The target is FliT from Betaproteobacteria, a small helical chaperone of flagellar assembly.

Target sequence: MNSFEIITIYEAILATTGQMLKAVQSADWENLIVLERECGRLTKILIINDESKMLSGELRQRKVEIIRQILADDAEIRTLTQPWMVQLQNILSNTVTNVGYFRHRTRQ

Starting design, an 81-residue minibinder with three helices: MSRLERLKRLARRVLRRYARGNSMLYHALLINIYLAIRRALAEEARGEEASEEEEAYVEELEEEVERAMEEVERMEREERR

In silico complex, binder last:
Amino acid sequence: MNSFEIITIYEAILATTGQMLKAVQSADWENLIVLERECGRLTKILIINDESKMLSGELRQRKVEIIRQILADDAEIRTLTQPWMVQLQNILSNTVTNVGYFRHRTRQ
Amino acid sequence: MSRLERLKRLARRVLRRYARGNSMLYHALLINIYLAIRRALAEEARGEEASEEEEAYVEELEEEVERAMEEVERMEREERR
Repeated sequence: MNSFEIITIYEAILATTGQMLKAVQSADWENLIVLERECGRLTKILIINDESKMLSGELRQRKVEIIRQILADDAEIRTLTQPWMVQLQNILSNTVTNVGYFRHRTRQ
Repeated sequence: MSRLERLKRLARRVLRRYARGNSMLYHALLINIYLAIRRALAEEARGEEASEEEEAYVEELEEEVERAMEEVERMEREERR
């Protein structure tokens, strides 16, 4: 896989993380799983074929910028879903969160 | 085992693996498992019986988790050949 093909895979991963962010924003949770699987397949292709030490200065800079944007999408997805991850962990610890306070608090 | 207990067990399995590597696939599965847990809790609070659709969804999640674990574990062992 040549350097331009490697960059194309990075660009495809970024497009997928953008679609994942849209899925989170629109509550399309089943699509999120599909998109994560697509992201995983693209990442596997990249890991198997990435010769990053062979990238030229311009392509290396482009790779870094694409990775920065991918990480920004991931961070936003994690921020938007963090309250649910915290709630999941509380439920699983069987500690309980006092059920009464959910009923008493804002339900909006 | 009840639907809620199956979902909690499934979530614990995925969380243990998620903590090791922060897989985005595991993250997406945990969101879907969480939402299914919330629906199960709401149904119990209202005294409702689980629908056939919700029972089928638990099976789908379990299958997706098994497939995801196989896929992620192969990637973690990855080495080009």

The site is mostly helical. The binder's first two helices and their connecting loop cover a largely nonpolar surface that includes the target's Trp29, Ile33, Trp84, Met85, Leu88 and Leu92, with Glu36 and Arg78 alongside. Its third helix reaches the target's Arg37, Lys44 and Ile47. All structures and binding outcomes here come from a prediction model, and none is measured. Each variant is compared with the template, the best design up to that point.

The first variant combines N32E and E64F. In binder helix 2, Asn32 hydrogen-bonds to the backbone of target Trp29 and lies against Trp29 and Ile33, while Glu64 in helix 3 forms a salt bridge with target Arg37. The pair is predicted to bind far worse. No reliable pose emerges, and the loss of either polar interaction could be responsible.

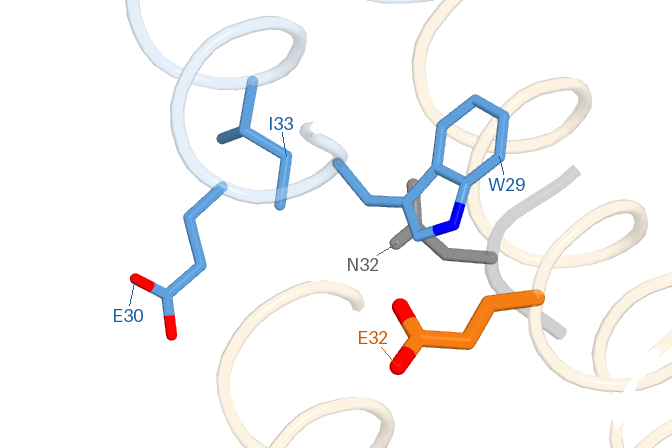
N32E near target Trp29, Glu30 and Ile33, with the old side chain gray, the new one orange and target residues blue. Here and below, any dashes link polar atoms that lie close in one sampled model; a bond that most other predictions lack is treated as absent in the text.

M24S and E71W change the binder's loop residue Met24, which rests on target Met20 and Glu36, and Glu71 in helix 3, which only grazes target Arg37. Predicted binding is far worse. The model cannot place this binder with confidence, so lost methionine packing and added tryptophan bulk both remain possible causes.

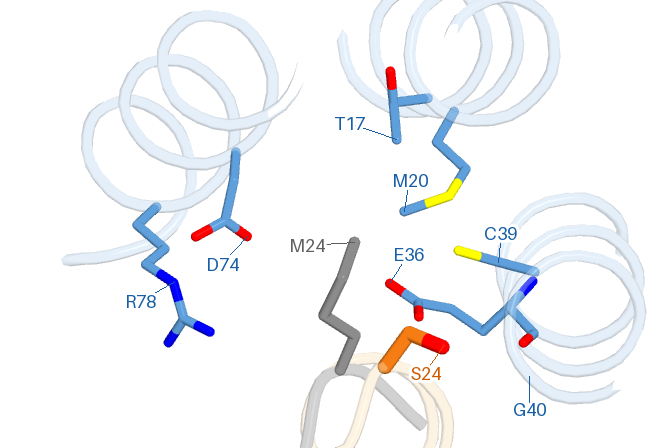
M24S, overlaid on the template's pose, near target Met20 and Glu36.

L25I and L30V alter a pair of binder leucines. Leu25 in the loop touches target Glu36 and hydrogen-bonds to it through its backbone, and Leu30 in helix 2 sits on target Met85 and Leu88. This variant is predicted to bind much worse. The pose shifts, Ile25 finds no lasting contact, and Val30 keeps only Met85. Branching close to the backbone may fit poorly at either position.

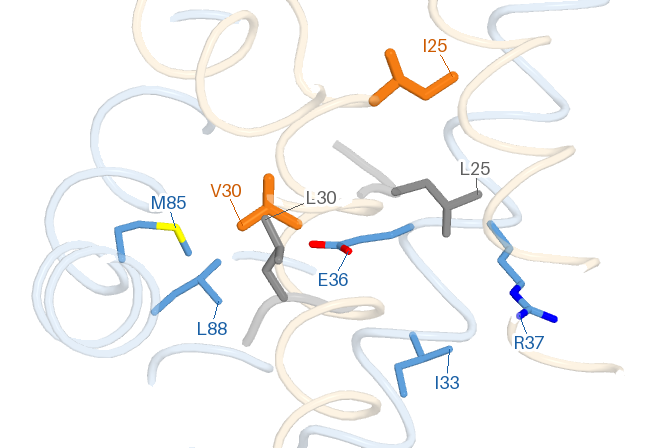
L25I and L30V with target Glu36, Met85 and Leu88.

R74F replaces an arginine in binder helix 3 that has no consistent contact with the target. It is predicted to bind better and becomes the template. Phe74 lies against target Lys44. The ring probably uses the lysine's hydrocarbon stem as a packing surface, and removing a positive charge near that lysine may also help.

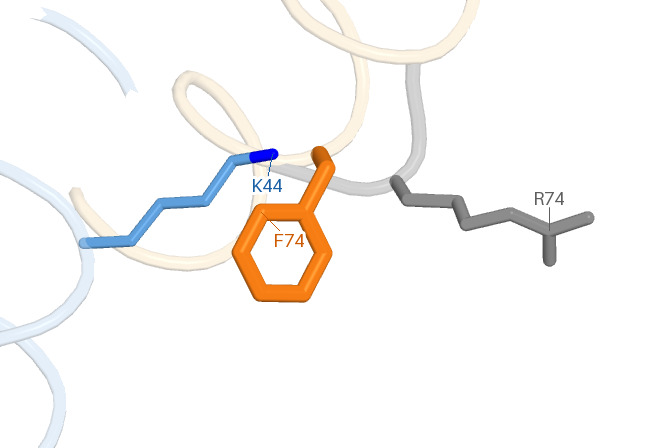
R74F beside target Lys44.

N32E now appears alone, replacing the binder asparagine that touches target Trp29 and Ile33 and bonds to the Trp29 backbone. The model predicts far worse binding. Glu32 keeps only the Ile33 contact. Unlike an amide, a carboxylate cannot donate a hydrogen bond, and its charge is likely costly against this nonpolar patch.

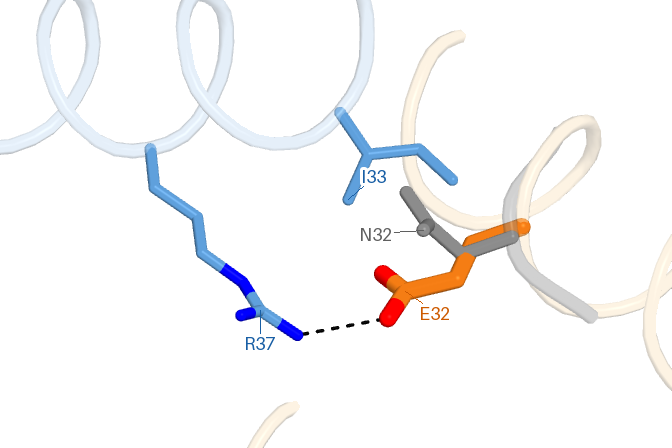
N32E with target Ile33 and Arg37.

A11K and F74Y act on Ala11 in binder helix 1, which touches target Leu92, and on Phe74, which touches target Lys44. Together they are predicted to bind far worse. There is no trustworthy pose to inspect. A long, charged lysine may not fit where alanine meets leucine, although the tyrosine could contribute too.

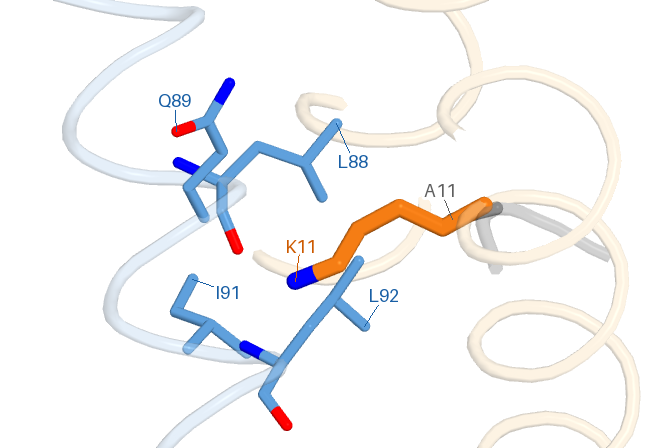
A11K, overlaid on the template's pose, near target Leu88 and Leu92.

The next variant pairs E71D with F74Y. In the current template, binder Glu71 forms a salt bridge with target Arg37, and Phe74 rests on target Lys44. The variant is predicted to bind worse. Tyr74 keeps the lysine contact, but Asp71 merely brushes Arg37 and Lys44. The shorter acid seems unable to complete the bridge, though a cost from the new hydroxyl is not excluded.

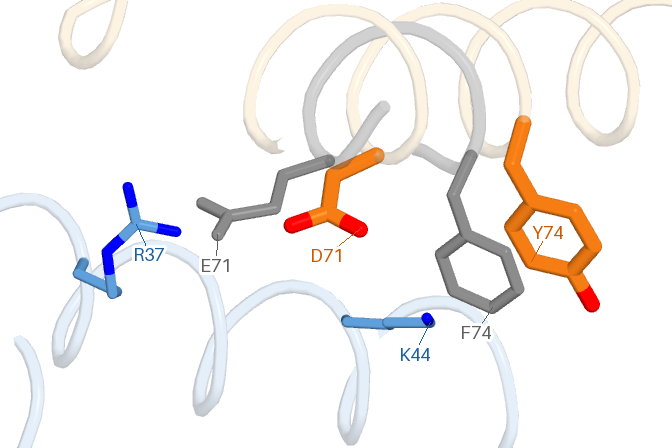
E71D and F74Y with target Arg37 and Lys44.

E64F, on its own, removes the binder glutamate that makes a salt bridge and a backbone hydrogen bond with target Arg37. Binding is predicted to be far worse. Phe64 settles on target Ile33 and Arg37, and binder Met75 loses target Lys44. Nonpolar packing apparently cannot replace the charge pairing here.

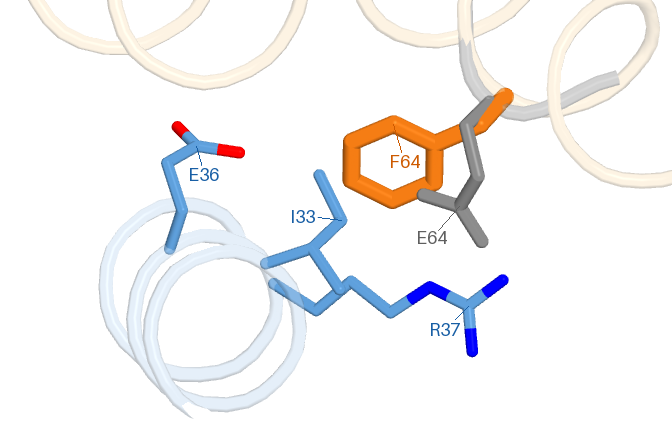
E64F with target Ile33 and Arg37.

N32D and E44T both fall in binder helix 2. Asn32 bonds to the backbone of target Trp29, while Glu44 has no regular target partner. This combination is predicted to bind far worse. Asp32 touches only target Ile33, Thr44 stays out of contact, and binder Glu71 loses its bridge to target Arg37. The resemblance to N32E suggests that the missing amide is the main problem.

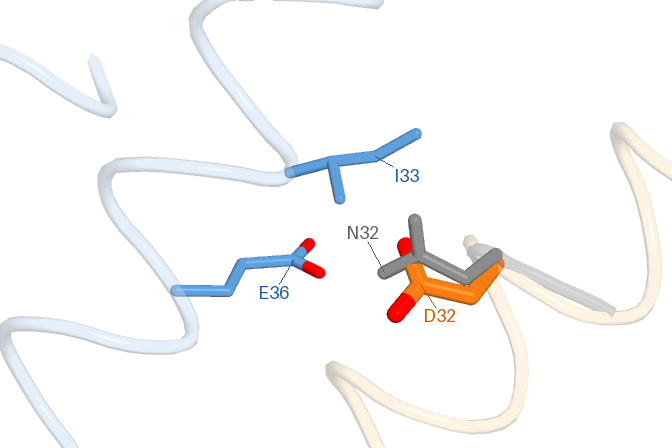
N32D with target Ile33 and Glu36.

K8L and L25F replace Lys8 in binder helix 1, which lies on target Leu92, and Leu25 in the loop, here against target Glu36 and Arg37. The variant is predicted to bind better, and both substitutions enter the template. The pose shifts: Leu8 covers target Leu92 and Thr95, Phe25 moves onto target Cys39, Gly40 and Thr43, and binder Leu15 gains target Leu88. Hydrogen bonds from binder Arg12 and Asn22 are lost. Glycine plausibly leaves room for a ring, and leucine suits a nonpolar neighbor, but neither substitution can be credited separately.

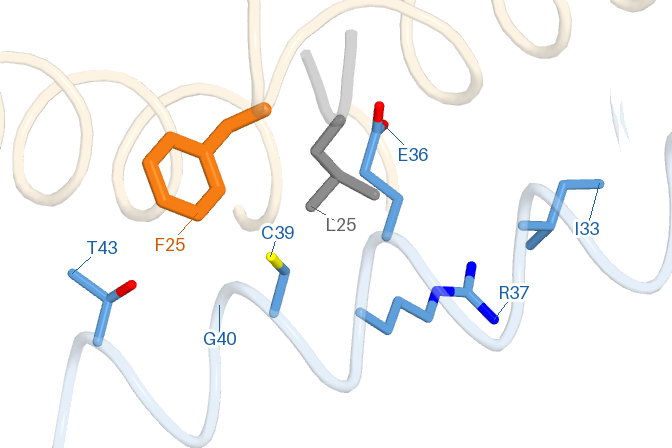
L25F with target Glu36, Arg37, Cys39, Gly40 and Thr43.

Y34L and E71N follow. Tyr34 in binder helix 2 spans target Trp84, Gln87, Leu88 and Ile91, and binder Glu71 now lies on target Gly40 and Thr43. The prediction is better binding, and this pair is carried forward. Leu34 keeps all but Ile91, Asn71 keeps Thr43, and binder Arg38 trades contact with Ile91 for a hydrogen bond to Gln87. The smaller leucine may make room for that bond, or position 71 may no longer benefit from a charge.

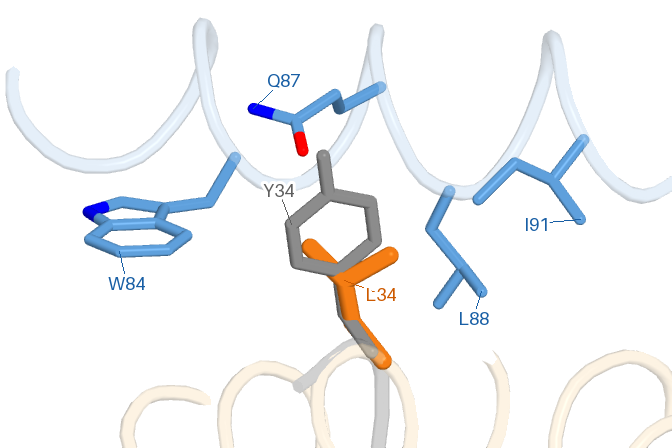
Y34L with target Trp84, Gln87, Leu88 and Ile91.

Y26H and E64D alter Tyr26 in binder helix 2, which scarcely meets target Glu36, and Glu64, the salt-bridge partner of target Arg37. The result is predicted to bind far worse. Yet Asp64 keeps the bridge and His26 remains marginal, so the contacts do not explain the drop.

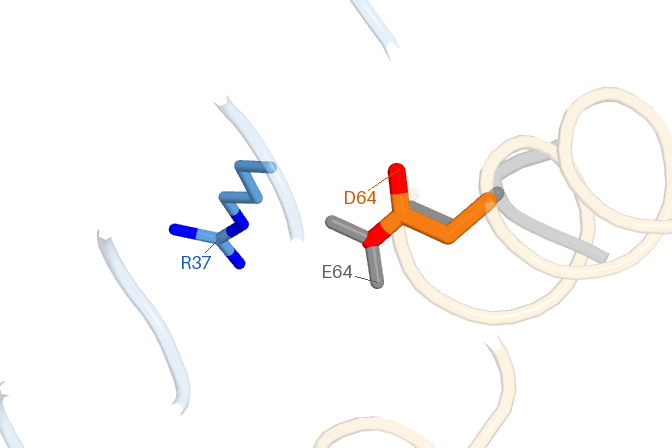
E64D with target Arg37.

I31F and E79D change Ile31 in binder helix 2, which nestles against target Trp29 and Trp84, and Glu79 in helix 3, which touches target Ile67. Predicted binding is worse. Phe31 loses Trp29, while Asp79 touches Ile67 and target Leu71. Binder Phe74 and Met75 also lose contacts, although others form elsewhere. The ring may be too large for the space by the tryptophans, but its effect is not isolated.

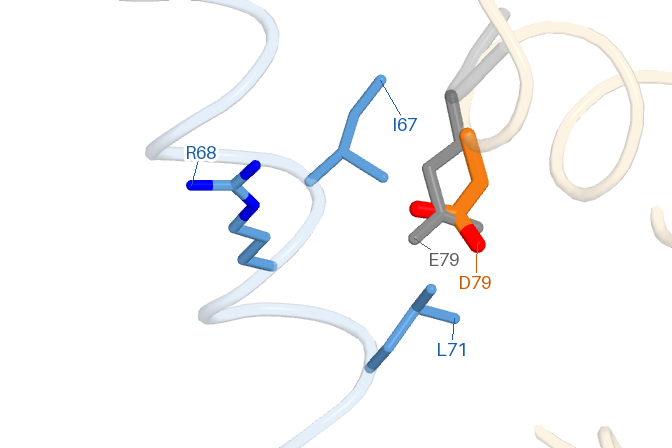
E79D with target Ile67, Arg68 and Leu71.

E64V and E78D modify glutamates in binder helix 3. Glu64 pairs with target Arg37, while Glu78 hydrogen-bonds to target Tyr10 and pairs with Lys63, close to the like-charged Asp50. This variant is predicted to bind much worse. Val64 hardly reaches Arg37. Asp78 keeps Tyr10 and the salt bridge but loses a backbone hydrogen bond to Lys63, and nearby binder contacts loosen. Losing the Arg37 bridge is a likely contributor, as with E64F.

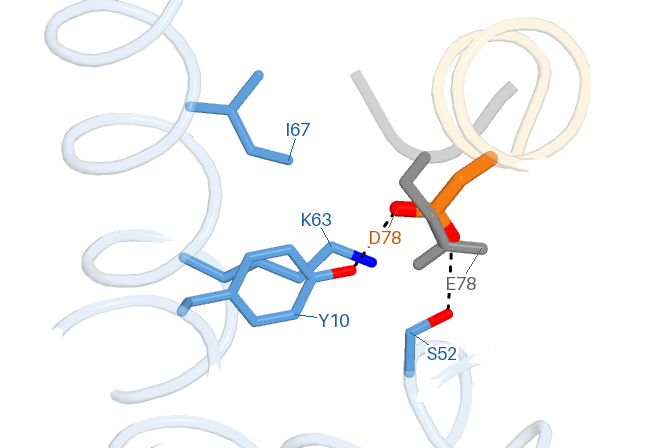
E78D with target Tyr10, Lys63 and Ile67.

A11L and E79R replace binder Ala11, tucked against target Leu88 and Leu92, and binder Glu79, on target Ile67. They are predicted to bind worse. Arg79 touches Ile67 and target Leu71, but Leu11 has no stable contact, and binder Leu8, Arg12 and Leu15 lose their hold on Leu92 or Leu88. The larger residue at position 11 probably pushes helix 1 away.

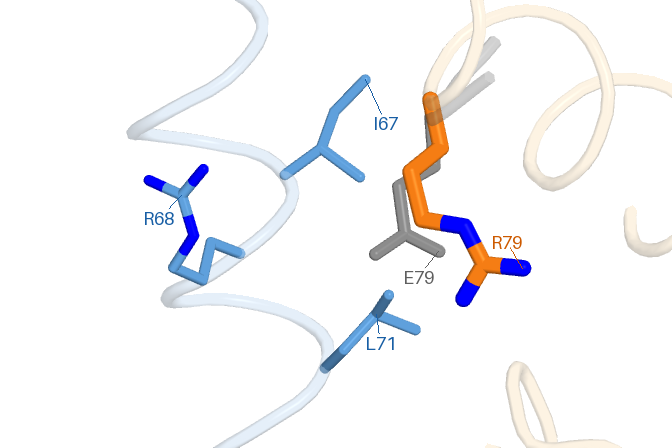
E79R with target Ile67, Arg68 and Leu71.

F74I exchanges the binder ring that, in this pose, covers target Leu46, Ile47 and Asp50. The model predicts worse binding. Ile74 keeps Ile47 but otherwise moves to target Thr43 and Lys44, and binder Met75 loses target Tyr10. Being nonpolar seems insufficient here, and phenylalanine's reach and flat shape probably matter.

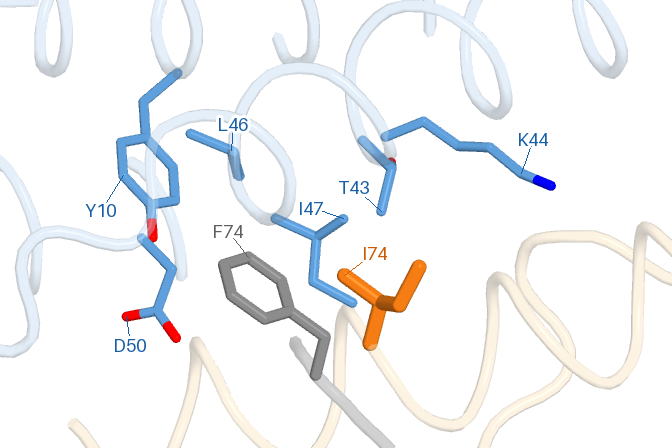
F74I with target Thr43, Lys44, Leu46, Ile47 and Asp50.

L15Q and L34R put polar residues in place of binder Leu15, which touches target Leu88, and Leu34, which touches target Trp84, Gln87 and Leu88. The pair is predicted to bind worse. Gln15 meets target Met85 and hydrogen-bonds to Gln89. Arg34 bonds to Gln87 and touches Leu88 and Ile91, but gives up Trp84, while binder Arg38 loses its own Gln87 bond. The new hydrogen bonds apparently do not repay the lost leucine packing.

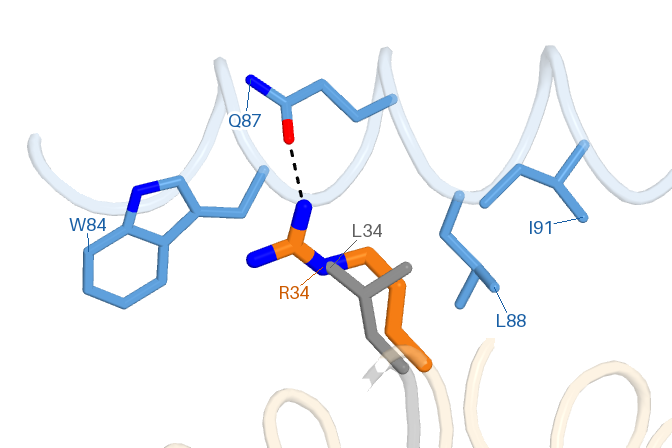
L34R with target Trp84, Gln87, Leu88 and Ile91.

E70D shortens a glutamate in binder helix 3 that just skims target Lys44 and Ile47. It is predicted to bind about equally well, and the template stays. Asp70 only grazes Ile47, consistent with a peripheral position that contributes little.

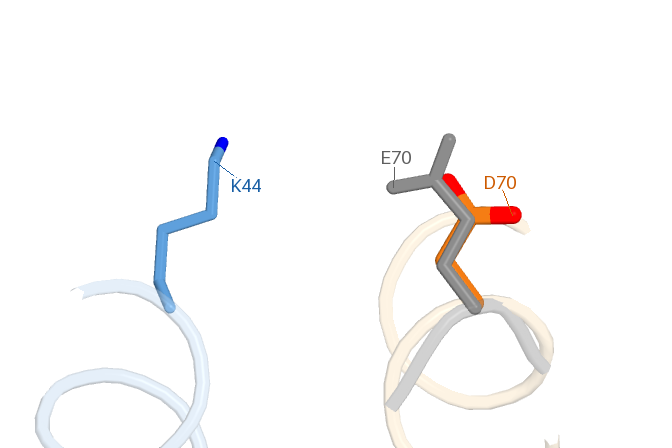
E70D near target Lys44.

The best design carries K8L, L25F, Y34L, E71N and R74F. It is predicted to bind far better than the starting design, and its modelled interface is confident.

Final sequence: MSRLERLLRLARRVLRRYARGNSMFYHALLINILLAIRRALAEEARGEEASEEEEAYVEELEEEVERAMENVEFMEREERR

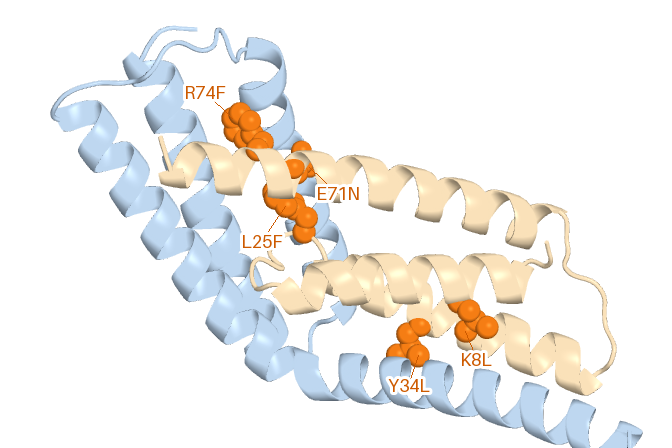
The final complex, with the target pale blue, the binder pale orange and side chains that differ from the start as orange spheres.

Against this target, the predictions favor close nonpolar packing supported by well-placed polar contacts. Around target Trp29, Trp84, Leu88 and Leu92, they favor aliphatic binder residues: leucine at 8, 15, 30 and 34, isoleucine at 31, and a small alanine at 11. Phenylalanine suits binder position 25, over target Cys39, Gly40 and Thr43, and position 74, over target Leu46 and Ile47. Apart from position 74, these preferences rest on paired substitutions and are less certain.

On the polar side, the predictions favor binder Glu64 opposite target Arg37, and a neutral amide at binder position 32, although Asn32's contacts with the target belong to the earlier pose. The final model also pairs binder Arg38 with target Gln87, Arg77 with Asp50, and Glu78 with Tyr10 and Lys63, while the binder's loop and the start of helix 2 hydrogen-bond to target Glu36, Asp74 and Arg78. The changes to avoid, by these predictions, are an acid at binder position 32, loss of the glutamate at 64, a larger side chain at 11, isoleucine in place of the ring at 74, and polar replacements for the leucines facing target Leu88.